A phenylalanine sat on a strand of our target, a bacterial GIY-YIG domain-containing protein, and all three binding loops of the starting nanobody met on it. That strand, a neighbouring helix and the end of the target's chain made up the site. Every structure here came from a model, and every effect on binding was predicted from those structures, not measured.

The target: MINSVNKKNWCIYILLCRDGSLYTGSTNDLENRIKTHSLGKGAKYTRSRLPVKLFYFENLINQSEALKREAQIKKLSRKEKLKLSK

The starting nanobody: QVQLVETGGGLVQPGGSLRLSCTASGFTFSRYIMNWVRQAPGKGLEWLSGISAILGTIYYADSVKGRFTISRDNAKNTLYLQMNSLQPDDTAVYFCAKDRILFVEGEPNLDNFDYWGQGTQVTVSS

This is the structural model for those sequences.
């Protein structure tokens, strides 16, 4: 239990929604963000498409890099996003 | 190319124990939920247990909770299932399965398992 105990890492994440769609976000607390989405307290997009599951994440060095990466990923097609999970 | 290879099955007496192993290759083992599933003669697939790599969450079906222990060794790309107190109704082919999902809050769903091993036979009889 070495990761994130004393420090939150910025990351981007992709959720697989009930309808098969993919939702991209960023956060510095991945576990809490997934719980928030799963409880229907997240984004409007995911609240109507529960349950959601964590499909992908990647750590970034800070918030600025996470926001840049999030924007890059949001421009990818569904097929391109699915290839990230290898 | 993704491969999952189960070993460790065999014949055991009621009350006995077996340890199954599943060696993985062809993907980043350390990122995915890994699962054990069994199929008893004449029955459908029964999910037994899963383990998340990233958040360390362990999942068990009620039927095996307390008797089976799942673990993984990411350095060896190997998934394990320790099975204790085996009974005749545990007789089945046991499969290792890769989830396409990294973490779920509830139980993993068979519909998301994208790669499966060939299975290993476990037979519990006198």

Numbering ran sequentially along each chain, with no antibody scheme. Our phenylalanine was target Phe57, touched by binder Arg31 in CDR1, Ile54 in CDR2 and Leu102 in CDR3. Binder Leu102 and Phe103 also made backbone hydrogen bonds with target Leu54. Each variant was built on the best design so far, the baseline, and compared with it.

## Variant 1: R31E+F103P

The predicted interface after R31E+F103P was less stable. Binder Arg31 had rested on target Phe57 and hydrogen-bonded to its backbone, while binder Phe103 had touched target Ile34 and bonded to Leu54. The variant could not be placed reliably. Glutamate reversed a charge and proline removed a backbone NH, so either could have been responsible.

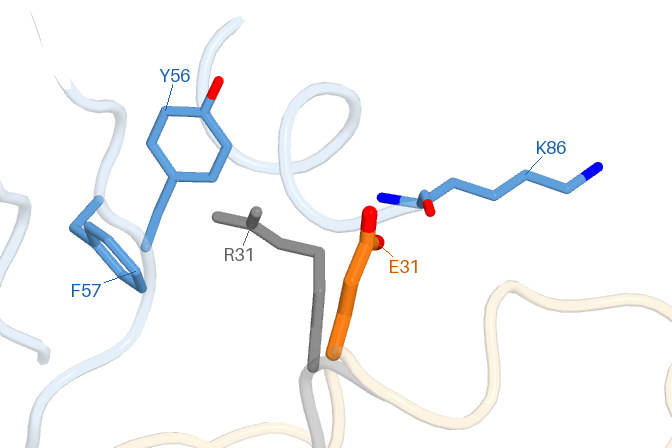
R31E laid onto the earlier pose, with the old side chain gray, the new one orange, and target Tyr56, Phe57 and Lys86 blue. Dashes in these pictures mark polar contacts in a single prediction; the description keeps to bonds found in a majority of the models.

## Variant 2: I54V

The modelled complex suggested that I54V left binding about unchanged. Binder Ile54 had leaned on target Phe57; valine, one carbon smaller, met target Leu54 instead. One hydrophobic contact perhaps made up for the other, and the starting design remained the baseline.

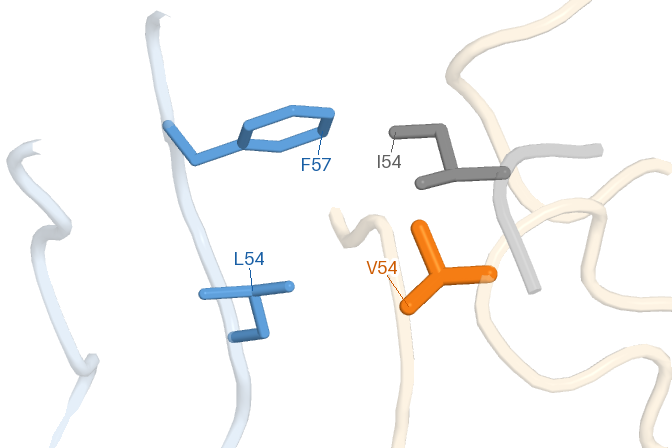
I54V beside target Leu54 and Phe57.

## Variant 3: F103Y

Now, when it came to F103Y, predicted binding got better. The binder's tyrosine kept the contact with target Ile34 and the backbone bond to Leu54, and it also settled against Leu54. Its hydroxyl showed no hydrogen bond to the target, so the gain plausibly came from a snugger fit between helix and strand. F103Y was carried forward.

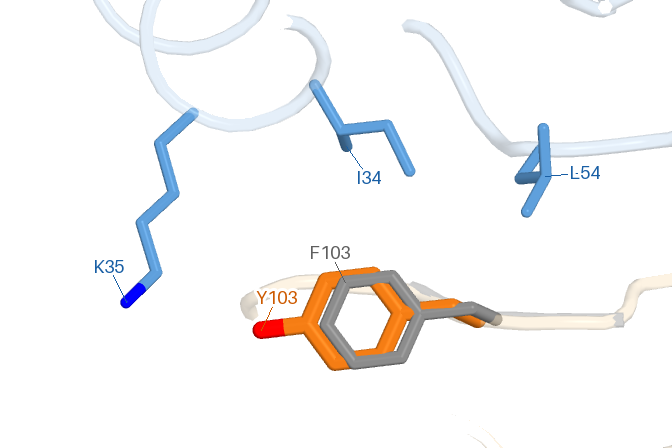
F103Y with target Ile34, Lys35 and Leu54.

## Variant 4: L102F+E105P

The L102F+E105P variant's computed affinity was far lower than the baseline's. Binder Leu102 had lain across target Leu54, Phe55, Tyr56 and Phe57, whereas binder Glu105 had only grazed target Lys35 and Ser38. No dependable arrangement emerged afterwards. The larger ring may have crowded the strand, or proline may have bent CDR3; the pair left that open.

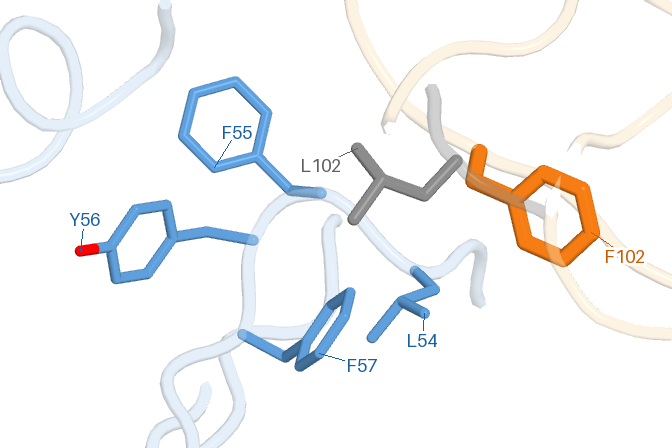
L102F laid onto the earlier pose, against target Leu54, Phe55, Tyr56 and Phe57.

## Variant 5: I101V

Carrying I101V, the binder formed a weaker predicted interaction than the baseline did. In CDR3, valine touched target Lys53 and Phe55 just as isoleucine had. The partners alone did not explain the loss, though a shorter side chain may have buried less surface against them.

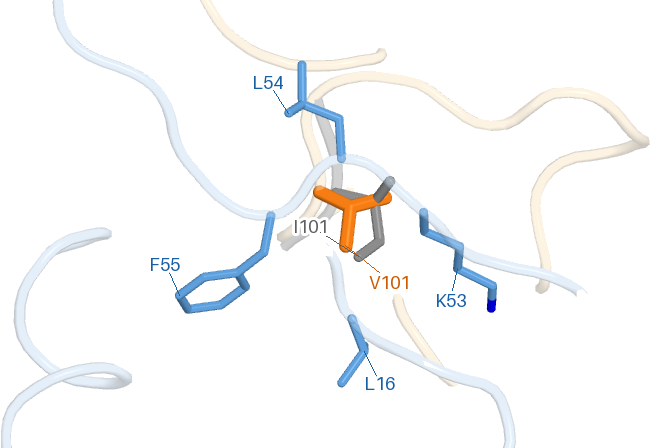
I101V near target Leu16, Lys53, Leu54 and Phe55.

## Variant 6: L102P

After L102P, the binder was expected to bind far more loosely. Leucine had covered the target strand from Leu54 to Phe57 and paired its backbone with Leu54; with proline, the model found no convincing fit. Proline has no backbone NH and much less reach, so it probably undermined both the pairing and the packing.

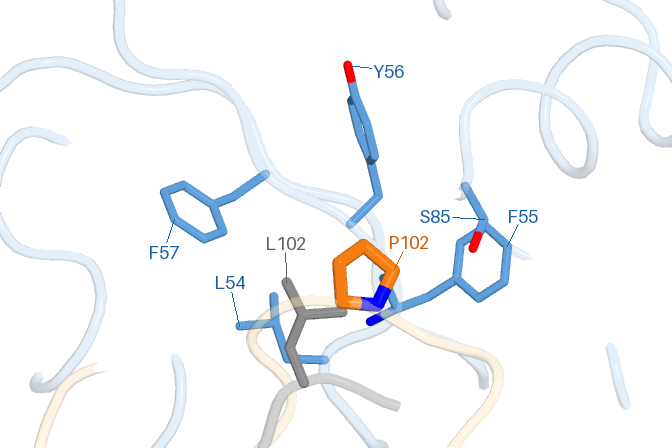
L102P laid onto the earlier pose, with target Leu54, Phe55, Tyr56, Phe57 and Ser85.

## Variant 7: R31I

With R31I, the modelled interface was far less stable. Binder Arg31 had offered target Phe57 both a surface to rest on and a hydrogen bond to its backbone. The variant's position was uncertain, but a short, branched, nonpolar side chain seemed unlikely to do both jobs.

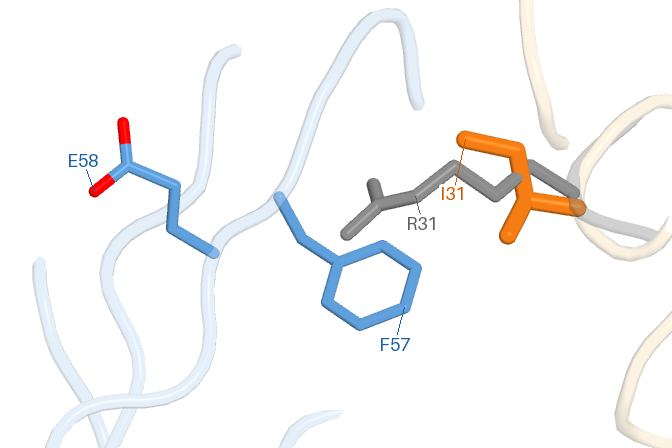
R31I laid onto the earlier pose, beside target Phe57 and Glu58.

## Variant 8: A53G

The modelled complex suggested that A53G tightened binding. Neither alanine nor glycine at this CDR2 position kept up any contact with the target. Elsewhere, binder Tyr32 moved its hydrogen bond from the backbone of target Lys86 to that of Ser85, and binder Glu105 came to rest on target Ser38. Glycine may have let the loops settle differently, although no direct contact explained the gain. A53G joined the baseline.

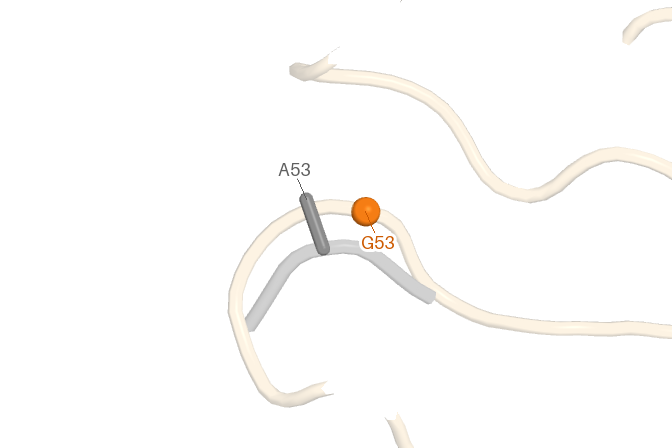
A53G, with no target residue close enough to be drawn.

## Variant 9: L55H+V104Y

When it came to L55H+V104Y, predicted binding got much worse. In CDR2, binder Leu55 had pressed against Glu31 on the target helix, which histidine hardly reached. Binder Tyr104 still met target Lys53, as valine had. Meanwhile, binder Arg100 gained a contact with target Phe55, and binder Glu105 lost its contact with target Ser38. Poorer helix packing, a CDR3 displaced by the bulky tyrosine, or both could have been the cause.

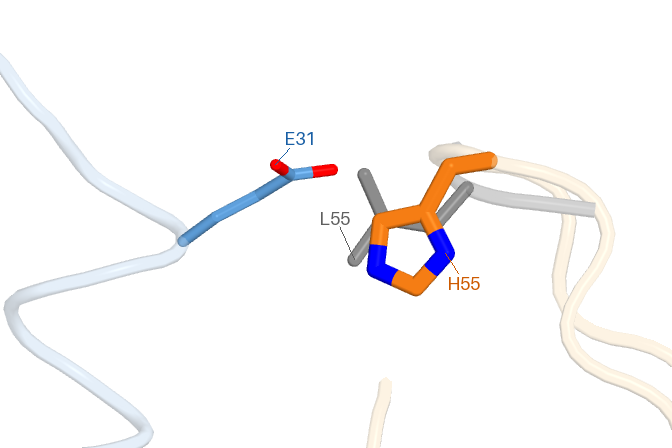
L55H beside target Glu31.

## Variant 10: R31K+Y103F

The R31K+Y103F variant's predicted affinity was far below the baseline's. Binder Arg31 had held target Phe57, and binder Tyr103 had held target Ile34 and Leu54; now the complex was too uncertain for contacts to be read. Lysine kept the charge but lacked arginine's broad hydrogen-bonding head, while Y103F undid an earlier gain. Both may have contributed.

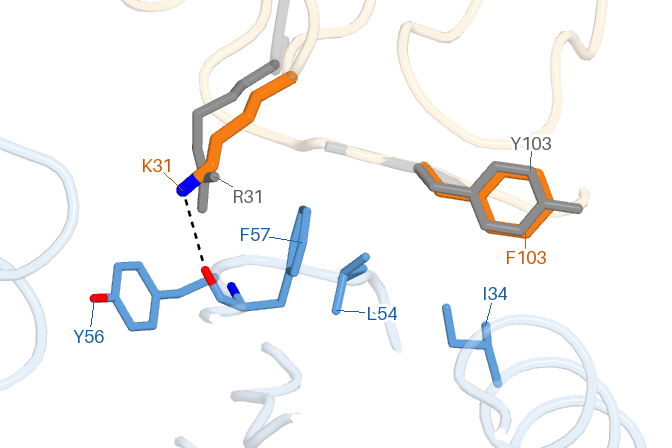
R31K+Y103F with target Ile34, Leu54, Tyr56 and Phe57.

## Variant 11: L55I+Y115F

Carrying L55I+Y115F, the binder formed a modelled interaction that roughly matched the baseline's. Isoleucine touched target Glu31 as leucine had, and binder position 115 made no lasting contact with either ring. Binder Tyr32 swapped its hydrogen bond back from the backbone of target Ser85 to that of Lys86. These conservative substitutions seemed tolerated, but neither was kept.

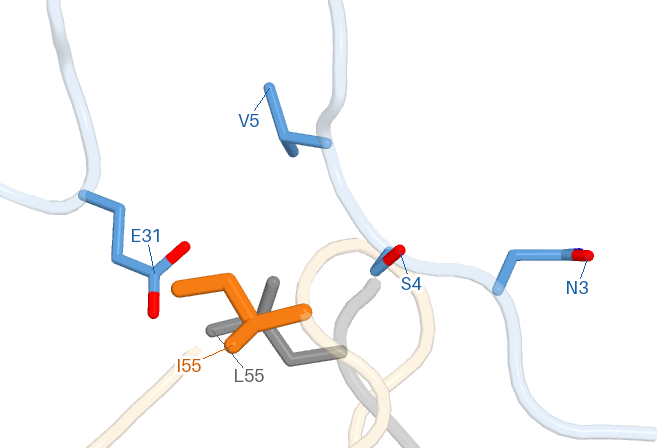
L55I near target Asn3, Ser4, Val5 and Glu31.

## Variant 12: E105D

After E105D, the binder was predicted to bind more loosely. Both glutamate and aspartate lay against target Ser38, so the contacts gave no clear reason. With the charge unchanged, length was the likely difference: aspartate may have reached less easily toward the helix and the positive charge of target Lys35.

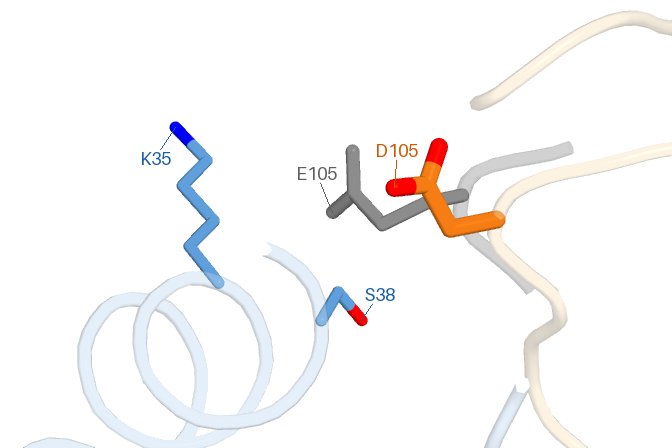
E105D beside target Lys35 and Ser38.

## Variant 13: L55F

The interface after L55F was computed to be far more stable. Where the binder's leucine had touched only target Glu31, phenylalanine spread across Leu30, Glu31 and Ile34. The broad ring plausibly covered a hydrophobic patch on the helix that leucine and isoleucine had not reached, and that suited the smaller, more polar histidine poorly. Binder Tyr32 lost its bond to the backbone of target Ser85, apparently an affordable price. This became the baseline.

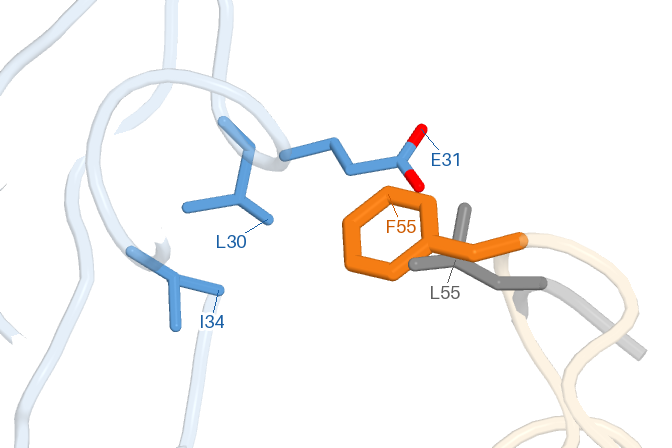
L55F against target Leu30, Glu31 and Ile34.

## Variant 14: I101L

The modelled complex suggested that I101L loosened binding. Both isomers touched target Leu16, Lys53 and Phe55, so no lost partner accounted for it. Recall that valine had also fallen short here. The position seemed to prefer isoleucine's combination of size and branching near the backbone, and each replacement offered only one of those.

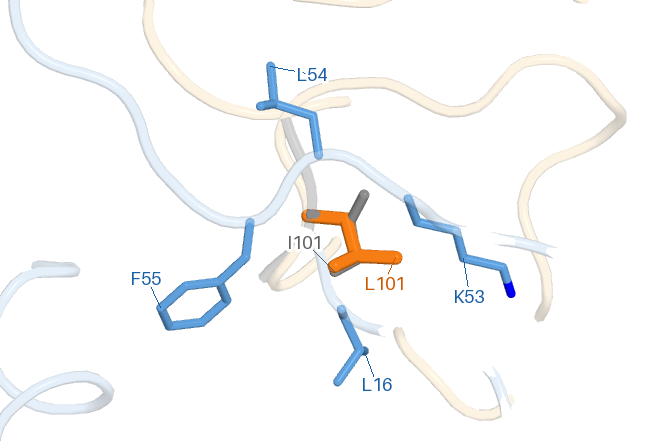
I101L with target Leu16, Lys53, Leu54 and Phe55.

## Variant 15: N109S+N112D

Now, with N109S+N112D, predicted binding improved. Binder position 109 only brushed target Lys53, before and after. Binder Asn112 had skimmed target Leu16 and Lys53, but aspartate lay against Lys53 and formed a salt bridge with it. That charge pairing was a plausible explanation, although neither substitution was tested alone. Both were carried forward.

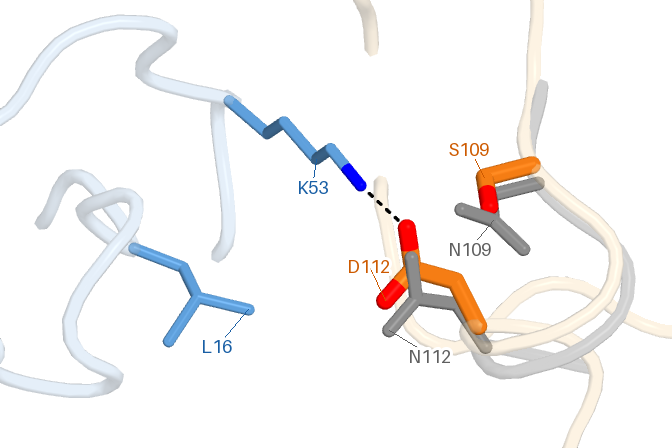
N109S+N112D near target Leu16 and Lys53.

## Variant 16: S109A

The S109A variant's computed affinity was about the same as the baseline's. Alanine, like serine, made only glancing contact with target Lys53, which suggested that the hydroxyl contributed little at this edge of the interface. The binder kept Ser109.

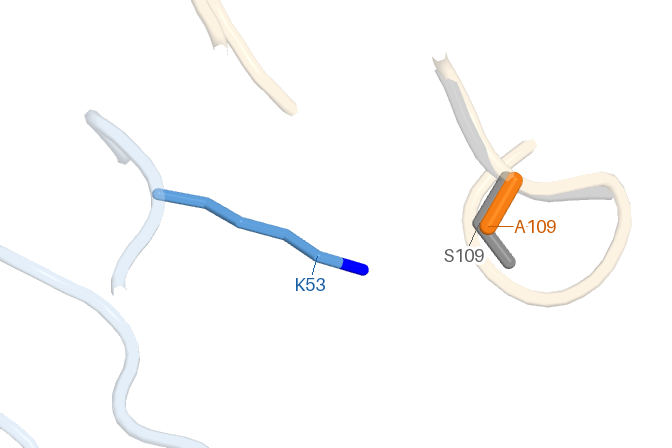
S109A beside target Lys53.

## Variant 17: V104E

Carrying V104E, the binder formed a far weaker predicted interaction than the baseline did. Binder Val104 had rested on target Lys53, so you might have expected another salt bridge, yet the variant had no trustworthy placement. Valine probably suited the hydrocarbon stem of that lysine. Glutamate may have put a charge into close packing, beside a lysine already paired with binder Asp112.

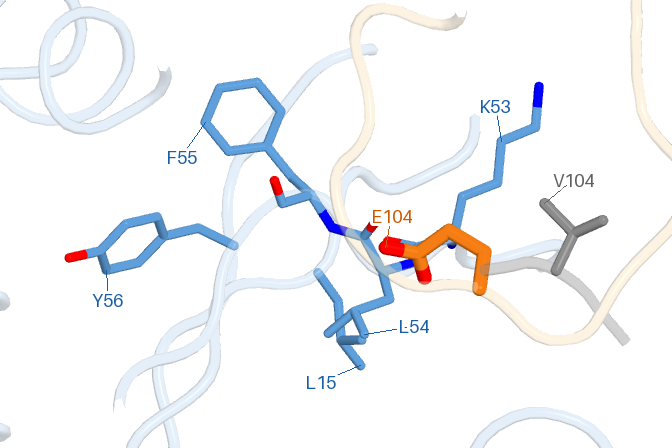
V104E laid onto the earlier pose, with target Leu15, Lys53, Leu54, Phe55 and Tyr56.

## The resulting design

The best design overall was variant 15, which carried A53G+L55F+F103Y+N109S+N112D. Its predicted binding was far better than the starting nanobody's, and its interface was modelled with confidence.

Its sequence: QVQLVETGGGLVQPGGSLRLSCTASGFTFSRYIMNWVRQAPGKGLEWLSGISGIFGTIYYADSVKGRFTISRDNAKNTLYLQMNSLQPDDTAVYFCAKDRILYVEGEPSLDDFDYWGQGTQVTVSS

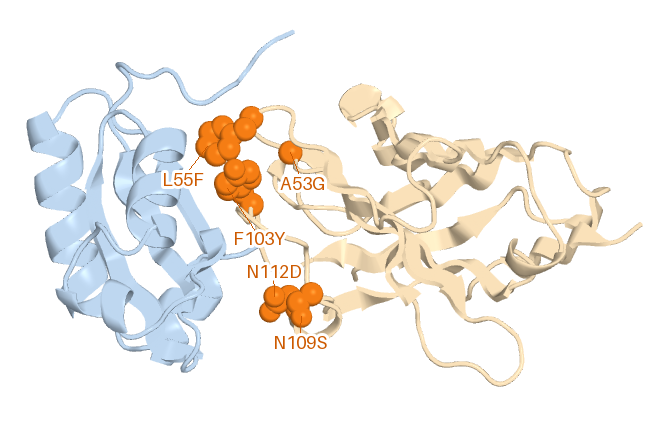
The whole final complex, with the target pale blue, the binder pale orange and the side chains that differ from the start as orange spheres.

So what did this target want from a binder? Along the strand, the predictions favored a CDR3 that paired its backbone with target Leu54 and supplied closely fitting hydrophobic side chains. Binder Ile101 met target Leu16, Lys53 and Phe55; binder Leu102 covered target Leu54 through Phe57; binder Tyr103 bridged target Ile34 and Leu54; and binder Val104 lay on target Lys53. At target Phe57, they favored binder Arg31, with either isoleucine or valine tolerated at binder position 54.

On the helix, they favored phenylalanine at binder position 55, and away from direct contact, glycine at 53. The preferred design also set acids against the target's lysines, with salt bridges from binder Glu105 to target Lys35 and from binder Asp112 to target Lys53.

The predictions argued against proline in the paired stretch of CDR3, replacing binder Arg31, reshaping Ile101, shortening Glu105, or putting an acid in place of Val104. Above all, they favored a binder that kept its backbone pairing and hydrophobic core intact, with its salt bridges around the edge.